# Substitutions in a helical minibinder against a gp53-like domain

## The starting design

The target is a gp53-like domain-containing protein from Enterobacteriaceae, and the sequence used may be a single domain of it. The binder has 93 residues. All structures and binding effects described here are computed, and none has been measured.

Target sequence: MMSGNGYIYIPCIATTGNPVKLMLQRGTVATQKGADAGYALPFAFPYAGLFATGNRGTSGYNAAMNVRIASRTHISIQNWLPSGEGTEDCCFIALGY

Starting design: SMSKAKKELKKLIKELKKLAKKVKKLGDEELKREVDLLIVVTEAVLAFAEIVEKNAESEKEYEQYMNVIKNAVKKLKAKLKSLEAKYEAKKNS

Predicted structure:
Amino acid sequence: MMSGNGYIYIPCIATTGNPVKLMLQRGTVATQKGADAGYALPFAFPYAGLFATGNRGTSGYNAAMNVRIASRTHISIQNWLPSGEGTEDCCFIALGY
Amino acid sequence: SMSKAKKELKKLIKELKKLAKKVKKLGDEELKREVDLLIVVTEAVLAFAEIVEKNAESEKEYEQYMNVIKNAVKKLKAKLKSLEAKYEAKKNS
């Protein structure tokens, strides 16, 4: 299911050689223009976040969104749009376990 | 395009697996763990690209995630280059 926030599990082999499942989360979050701030993930990773990336979710003009893991519960998003009132959507994925 | 992003992801996986073999010969456990983890992450992104192709509910959703996946490819390529540099430094020490 692709609509809204969601997650899937992907079977993997951990760096220790043991099987694990990666959780891939996806969603859209309203971000503060011109700020670098933390945003709660739709679901907390049980142990850790590993990788995140994203892009501006609003049509119109390109704006860089720097998306990375902050913790098992949060991502950080730097919104490069000029500072101002309102927000811009960021469409993201985050991988963890 | 999604087809191009998927080709890039498959190429990255192949390159990472080659690097994993080289790192295994060095016996560097930490570097091996980093390379193996990046393989897992890259395979997960490829799996997600497949899911987006099959399941996107609108053209807008497809485009949004295609662009997210293209950004992932860019970041994963940079991570591969970083790991290759670590390998070369350790090979020569």

The binder lays its second and third helices across the target's strands. From helix 2, Val40 meets target Cys12 and Leu22, Ala44 meets target Leu95, and Phe48 rests against target Met2, Leu24, Arg26 and Ile93. From helix 3, Tyr65 and Val68 cover target Cys91 and Ile93, while Ala72, Lys75, Leu76 and Lys79 surround target Phe51.

Each variant carries one substitution in the binder and is compared with the incumbent, the best design up to that point.

## Helix 3 near the target's N-terminus and Asn55

The E61F variant is predicted to bind about as strongly as the starting design, which remains the incumbent. Glu61, in helix 3, touches target Met2 and hydrogen-bonds to the backbone of target Ser3. Phenylalanine gives up that bond but reaches target Arg26 as well as Met2, in what appears to be an even trade.

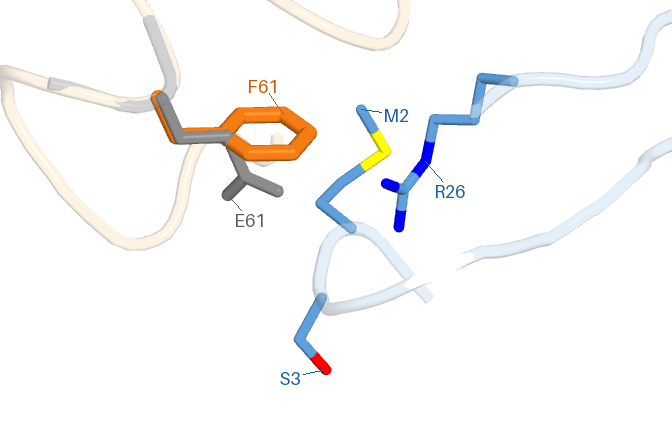
E61F with target Met2, Ser3 and Arg26, showing the old side chain in gray, the new one in orange and target residues in blue. Dashes in these pictures mark polar contacts in a single prediction; only those that persist from model to model count as bonds in the text.

Following N67Q, the modelled complex is about equally stable, and the substitution is not kept. Both amides lie against target Asn55, so the extra methylene finds no new partner.

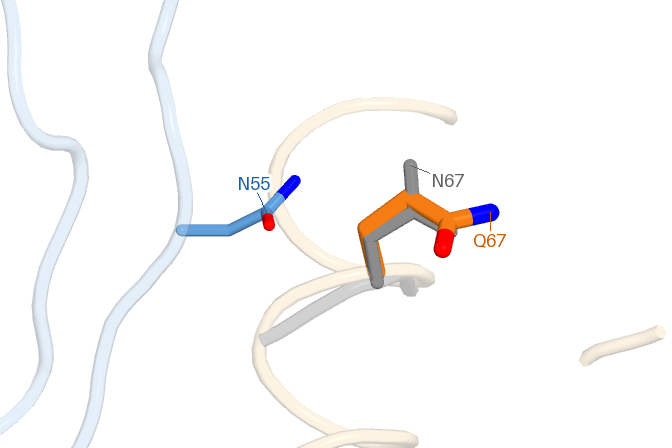
N67Q beside target Asn55.

## The middle of helix 2 and the start of helix 3

Predicted affinity following E43Q turns out higher, and this variant becomes the incumbent. Glu43, in helix 2, has no lasting contact with the target, whereas Gln43 rests on target Cys12 and hydrogen-bonds to the backbone of target Ile13. Binder Asp36 also gains a hydrogen bond to target Thr15. A neutral amide can donate a hydrogen bond and costs less to bury than a carboxylate, which plausibly explains the gain.

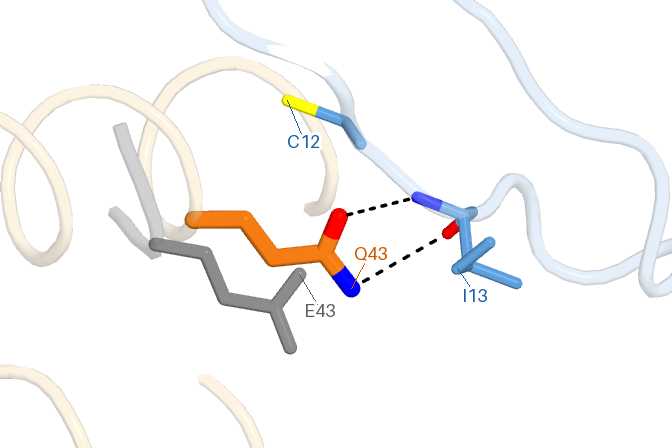
E43Q with target Cys12 and Ile13.

The E63A variant shows essentially unchanged predicted binding and is set aside. Glu63, in helix 3, only grazes target Ser59, so shortening it to alanine removes little from the interface.

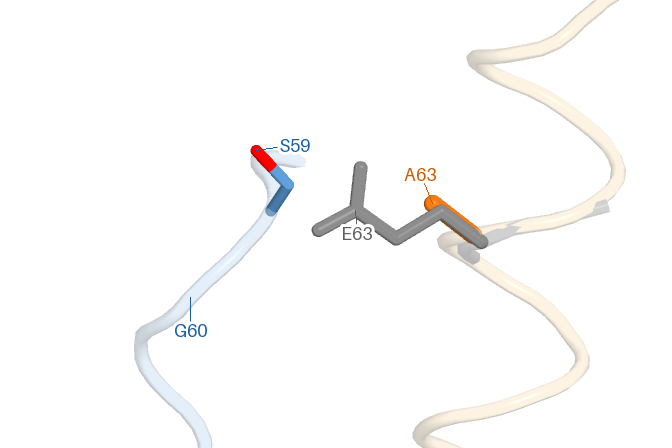
E63A near target Ser59 and Gly60.

The A44H variant is predicted to bind less strongly and is rejected. In the incumbent, the methyl group of Ala44 sits against target Ile10 and Leu95. Histidine touches target Leu22 and Leu95 instead, and contacts lapse on either side, between binder Asp36 and target Thr15 and between binder Phe48 and target Met2. A larger, polar ring seems to fit this hydrophobic patch poorly.

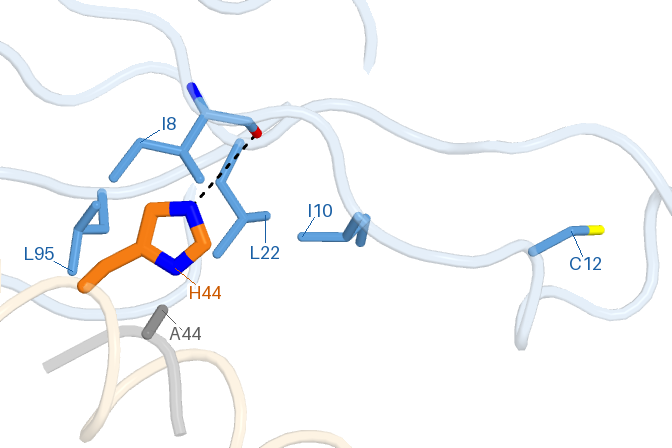
A44H with target Ile8, Ile10, Cys12, Leu22 and Leu95.

Following V41I, the complex is expected to be about as stable, so valine stays. Val41, in helix 2, contacts target Leu50 and Phe51, and isoleucine retains only Phe51. The added carbon brings no evident advantage.

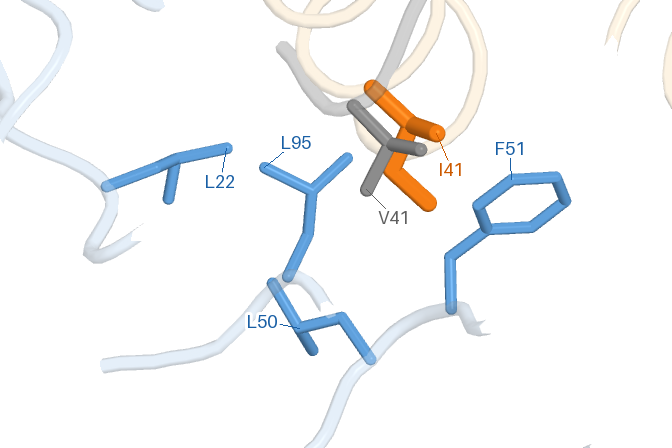
V41I with target Leu22, Leu50, Phe51 and Leu95.

Computed affinity following A44W turns out much lower, and the incumbent stands. Tryptophan keeps alanine's contacts with target Ile10 and Leu95 and adds Leu22. However, binder Asp36 loses target Thr15 and binder Val40 loses target Cys12, which suggests that the bulky indole displaces helix 2. New contacts elsewhere, including a salt bridge from binder Glu61 to target Arg26, do not compensate.

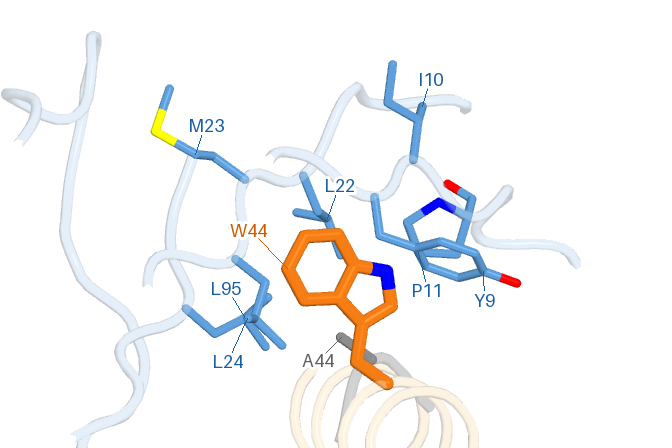
A44W among target residues including Ile10, Leu22, Leu24 and Leu95.

## The target's Phe51 strand, N-terminus and Thr15 loop

The A72S variant shows much the same predicted binding and is not carried forward. Like alanine, serine at this helix 3 position contacts target Phe51, and it adds a hydrogen bond to target Thr53. That bond may simply repay the cost of taking a hydroxyl out of water.

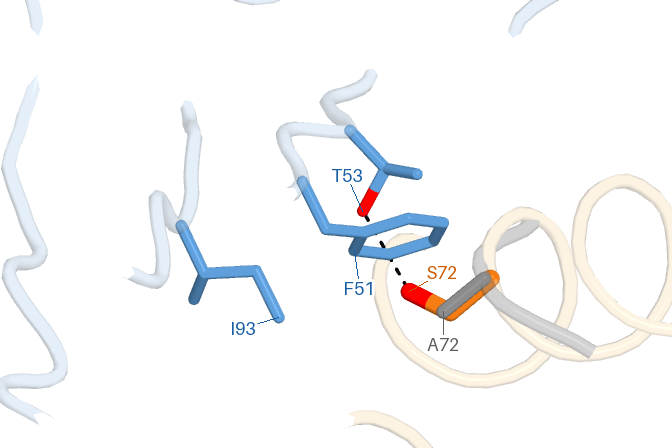
A72S with target Phe51, Thr53 and Ile93.

The N55D variant is expected to bind about as strongly as the incumbent, which is retained. Binder Asn55, at the end of helix 2, leans on target Met2, while aspartate only brushes Met1 and Met2. A salt bridge appears between binder Glu61 and target Arg26, with no net benefit.

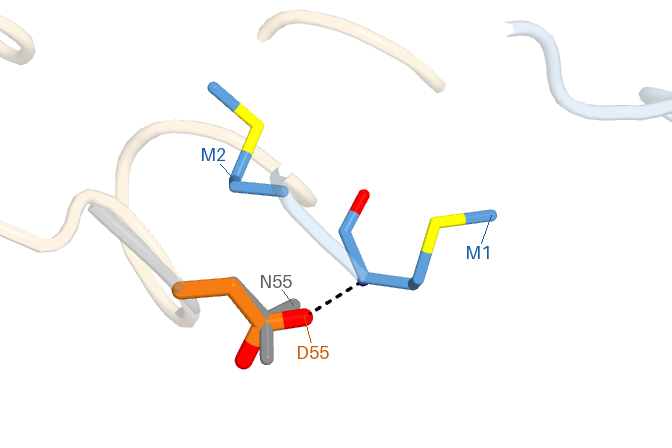
N55D near target Met1 and Met2.

Following I39Q, the modelled complex is more stable, and E43Q+I39Q becomes the incumbent. Ile39, in helix 2, makes only glancing contact with target Thr15. Gln39 lies against target Ala14 and hydrogen-bonds to both the backbone and the side chain of Thr15. Binder Asp36 shifts from Thr15 to Ala14, and binder Lys24 and Lys32 now reach target Thr16. The amide appears to secure this loop by pairing with polar groups that isoleucine cannot satisfy.

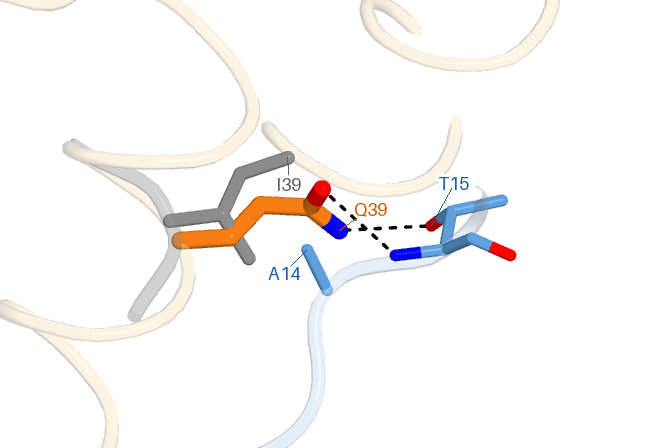
I39Q with target Ala14 and Thr15.

## Around target Gly57, Arg26 and Ile93

Predicted affinity following Q64H turns out lower, so glutamine is retained. Gln64, in helix 3, hydrogen-bonds to the backbone of target Gly57. Histidine touches Gly57 without forming that bond, perhaps because its rigid ring cannot adopt the required geometry. Further away, binder Lys24 and Lys32 lose target Thr16.

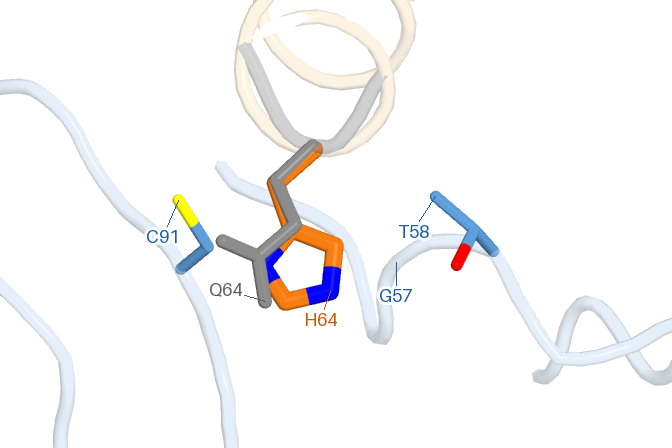
Q64H with target Gly57, Thr58 and Cys91.

The Y65S variant shows far poorer predicted binding and is discarded. Tyr65, in helix 3, spans target Arg26, Cys91 and Ile93, whereas serine only just reaches Arg26. Removing the ring presumably leaves this surface poorly covered, although binder Gln64 picks up Cys91. The contacts with target Thr16 are again lost.

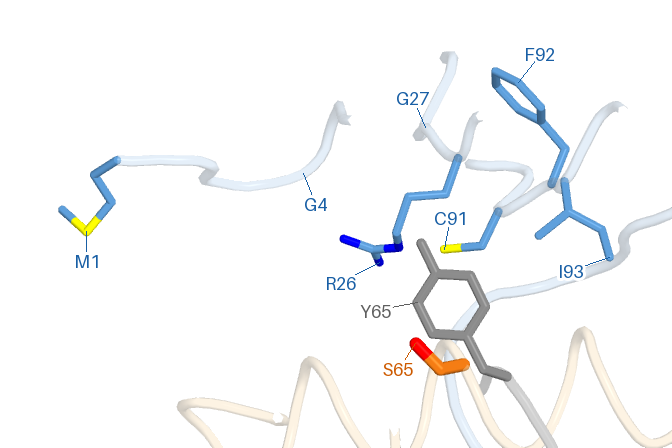
Y65S among target residues including Arg26, Cys91 and Ile93.

The F48L variant is predicted to bind much less strongly and is also dropped. Phe48, in helix 2, lies against target Leu24, Arg26 and Ile93. With leucine, no reliable arrangement of the complex emerges, so its contacts cannot be described. Hydrophobicity alone seems insufficient here, and the size and flat face of the ring may be what matters.

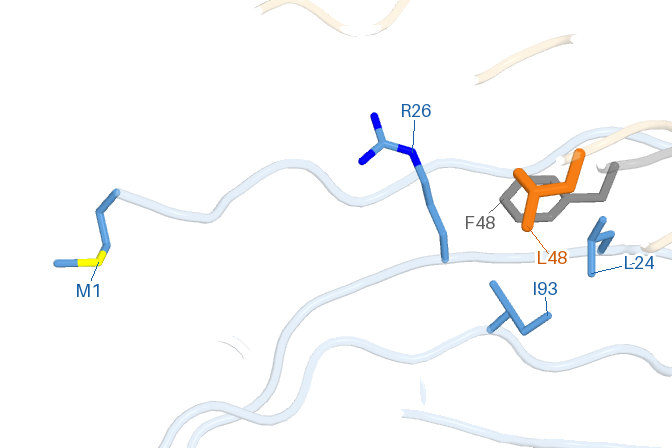
F48L with target Met1, Leu24, Arg26 and Ile93.

## Helices 2 and 3 across the width of the site

Following Q43E, the complex is predicted to be far less stable, and Gln43 stays. This substitution restores the original glutamate while leaving Gln39 in place. The contacts with target Cys12 and the Ile13 backbone disappear, as do those of binder Gln39 with target Ala14 and of binder Lys24 and Lys32 with target Thr16. Gln43 thus appears to support the binder's hold on the whole loop.

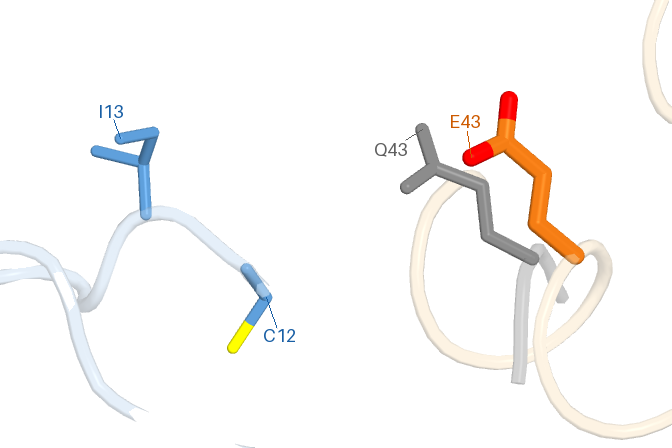
Q43E with target Cys12 and Ile13.

Computed affinity following A72E turns out much lower, leaving the incumbent in place. Ala72 sits against target Phe51, and the glutamate variant yields no dependable binding geometry. Since serine is tolerated here, the likely problem is glutamate's length, its charge beside an aromatic ring, or both.

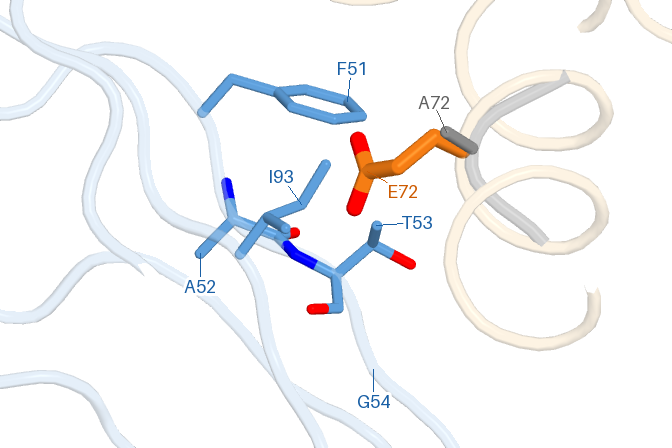
A72E, laid onto the incumbent's pose, with target residues including Phe51, Thr53 and Ile93.

The E61D variant shows roughly unchanged predicted binding and is not adopted. Aspartate keeps the contact with target Met2 but loses glutamate's hydrogen bond to target Ser3, while binder Tyr65 gains one to the backbone of target Gly27. Together with E61F, this suggests that the Ser3 bond is dispensable.

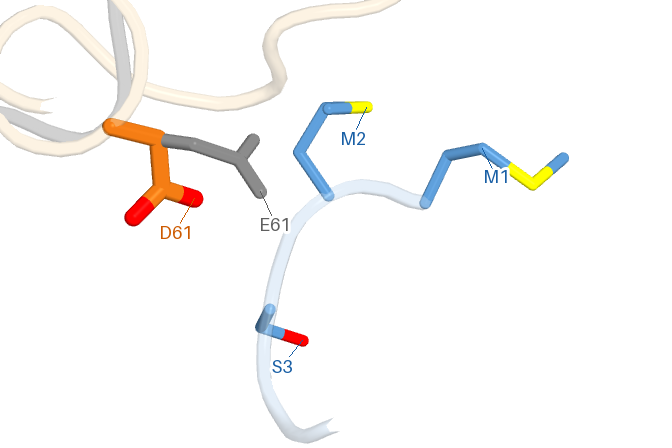
E61D with target Met1, Met2 and Ser3.

The A44G variant is expected to bind less strongly, so alanine remains. Without the methyl group, firm contact with target Ile10 and Leu95 gives way to a faint touch on these and neighboring residues. Binder Gln39 also loses its bond to the target Thr15 backbone. Glycine likely leaves a gap and may loosen the helix, while histidine and tryptophan appear too large for the same space.

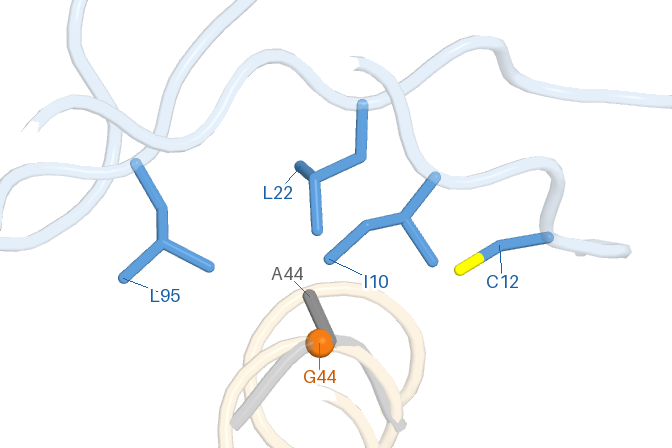
A44G with target Ile10, Cys12, Leu22 and Leu95.

Following Y65I, the modelled complex is much less stable, and tyrosine is kept. Isoleucine retains the contact with target Arg26 but loses Cys91 and Ile93, and the distant contacts with target Thr16 lapse too. As with serine, the shorter side chain seems unable to cover the surface that the aromatic ring spans.

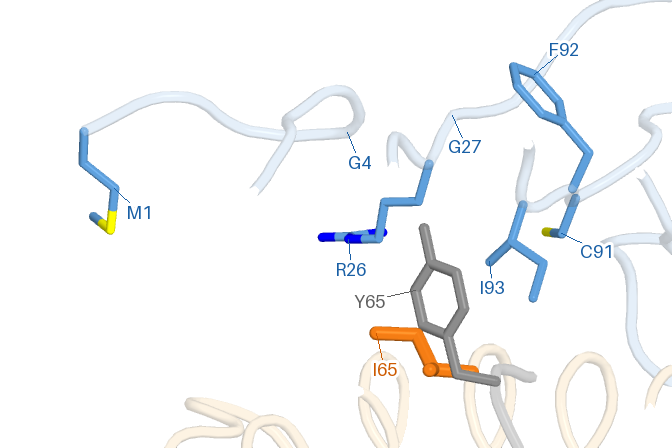
Y65I among target residues including Arg26, Cys91 and Ile93.

## The complete interface

The best design overall is E43Q+I39Q. It is predicted to bind far better than the starting design, and its interface is modelled with confidence.

Final design: SMSKAKKELKKLIKELKKLAKKVKKLGDEELKREVDLLQVVTQAVLAFAEIVEKNAESEKEYEQYMNVIKNAVKKLKAKLKSLEAKYEAKKNS

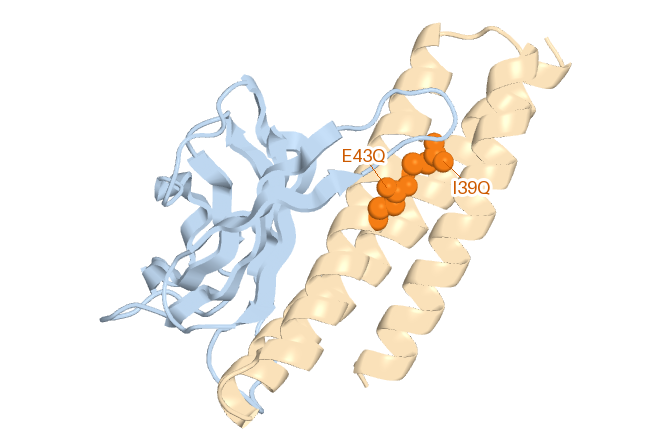
The final complex, with the target in pale blue, the binder in pale orange and the side chains changed by E43Q+I39Q as orange spheres.

## What the target asks of a binder

The predictions favor aromatic side chains at binder positions 48 and 65, covering the target surface around Arg26 and Ile93. Leucine at 48, and serine or isoleucine at 65, carry large penalties. The predictions also favor small residues where the helices lie close to the target's strands: alanine at 44 against target Ile10 and Leu95, and alanine or serine at 72 against target Phe51. Glycine and bulky rings are best avoided at 44, as is glutamate at 72.

Around this core, the models prefer neutral amides that hydrogen-bond to the target backbone: Gln43 to target Ile13, Gln39 to target Thr15 and Gln64 to target Gly57. Glutamate at 43, isoleucine at 39 and histidine at 64 are all predicted to fare worse. Binder positions 41, 55, 61, 63 and 67 tolerate the substitutions tried, with no clear change in predicted binding.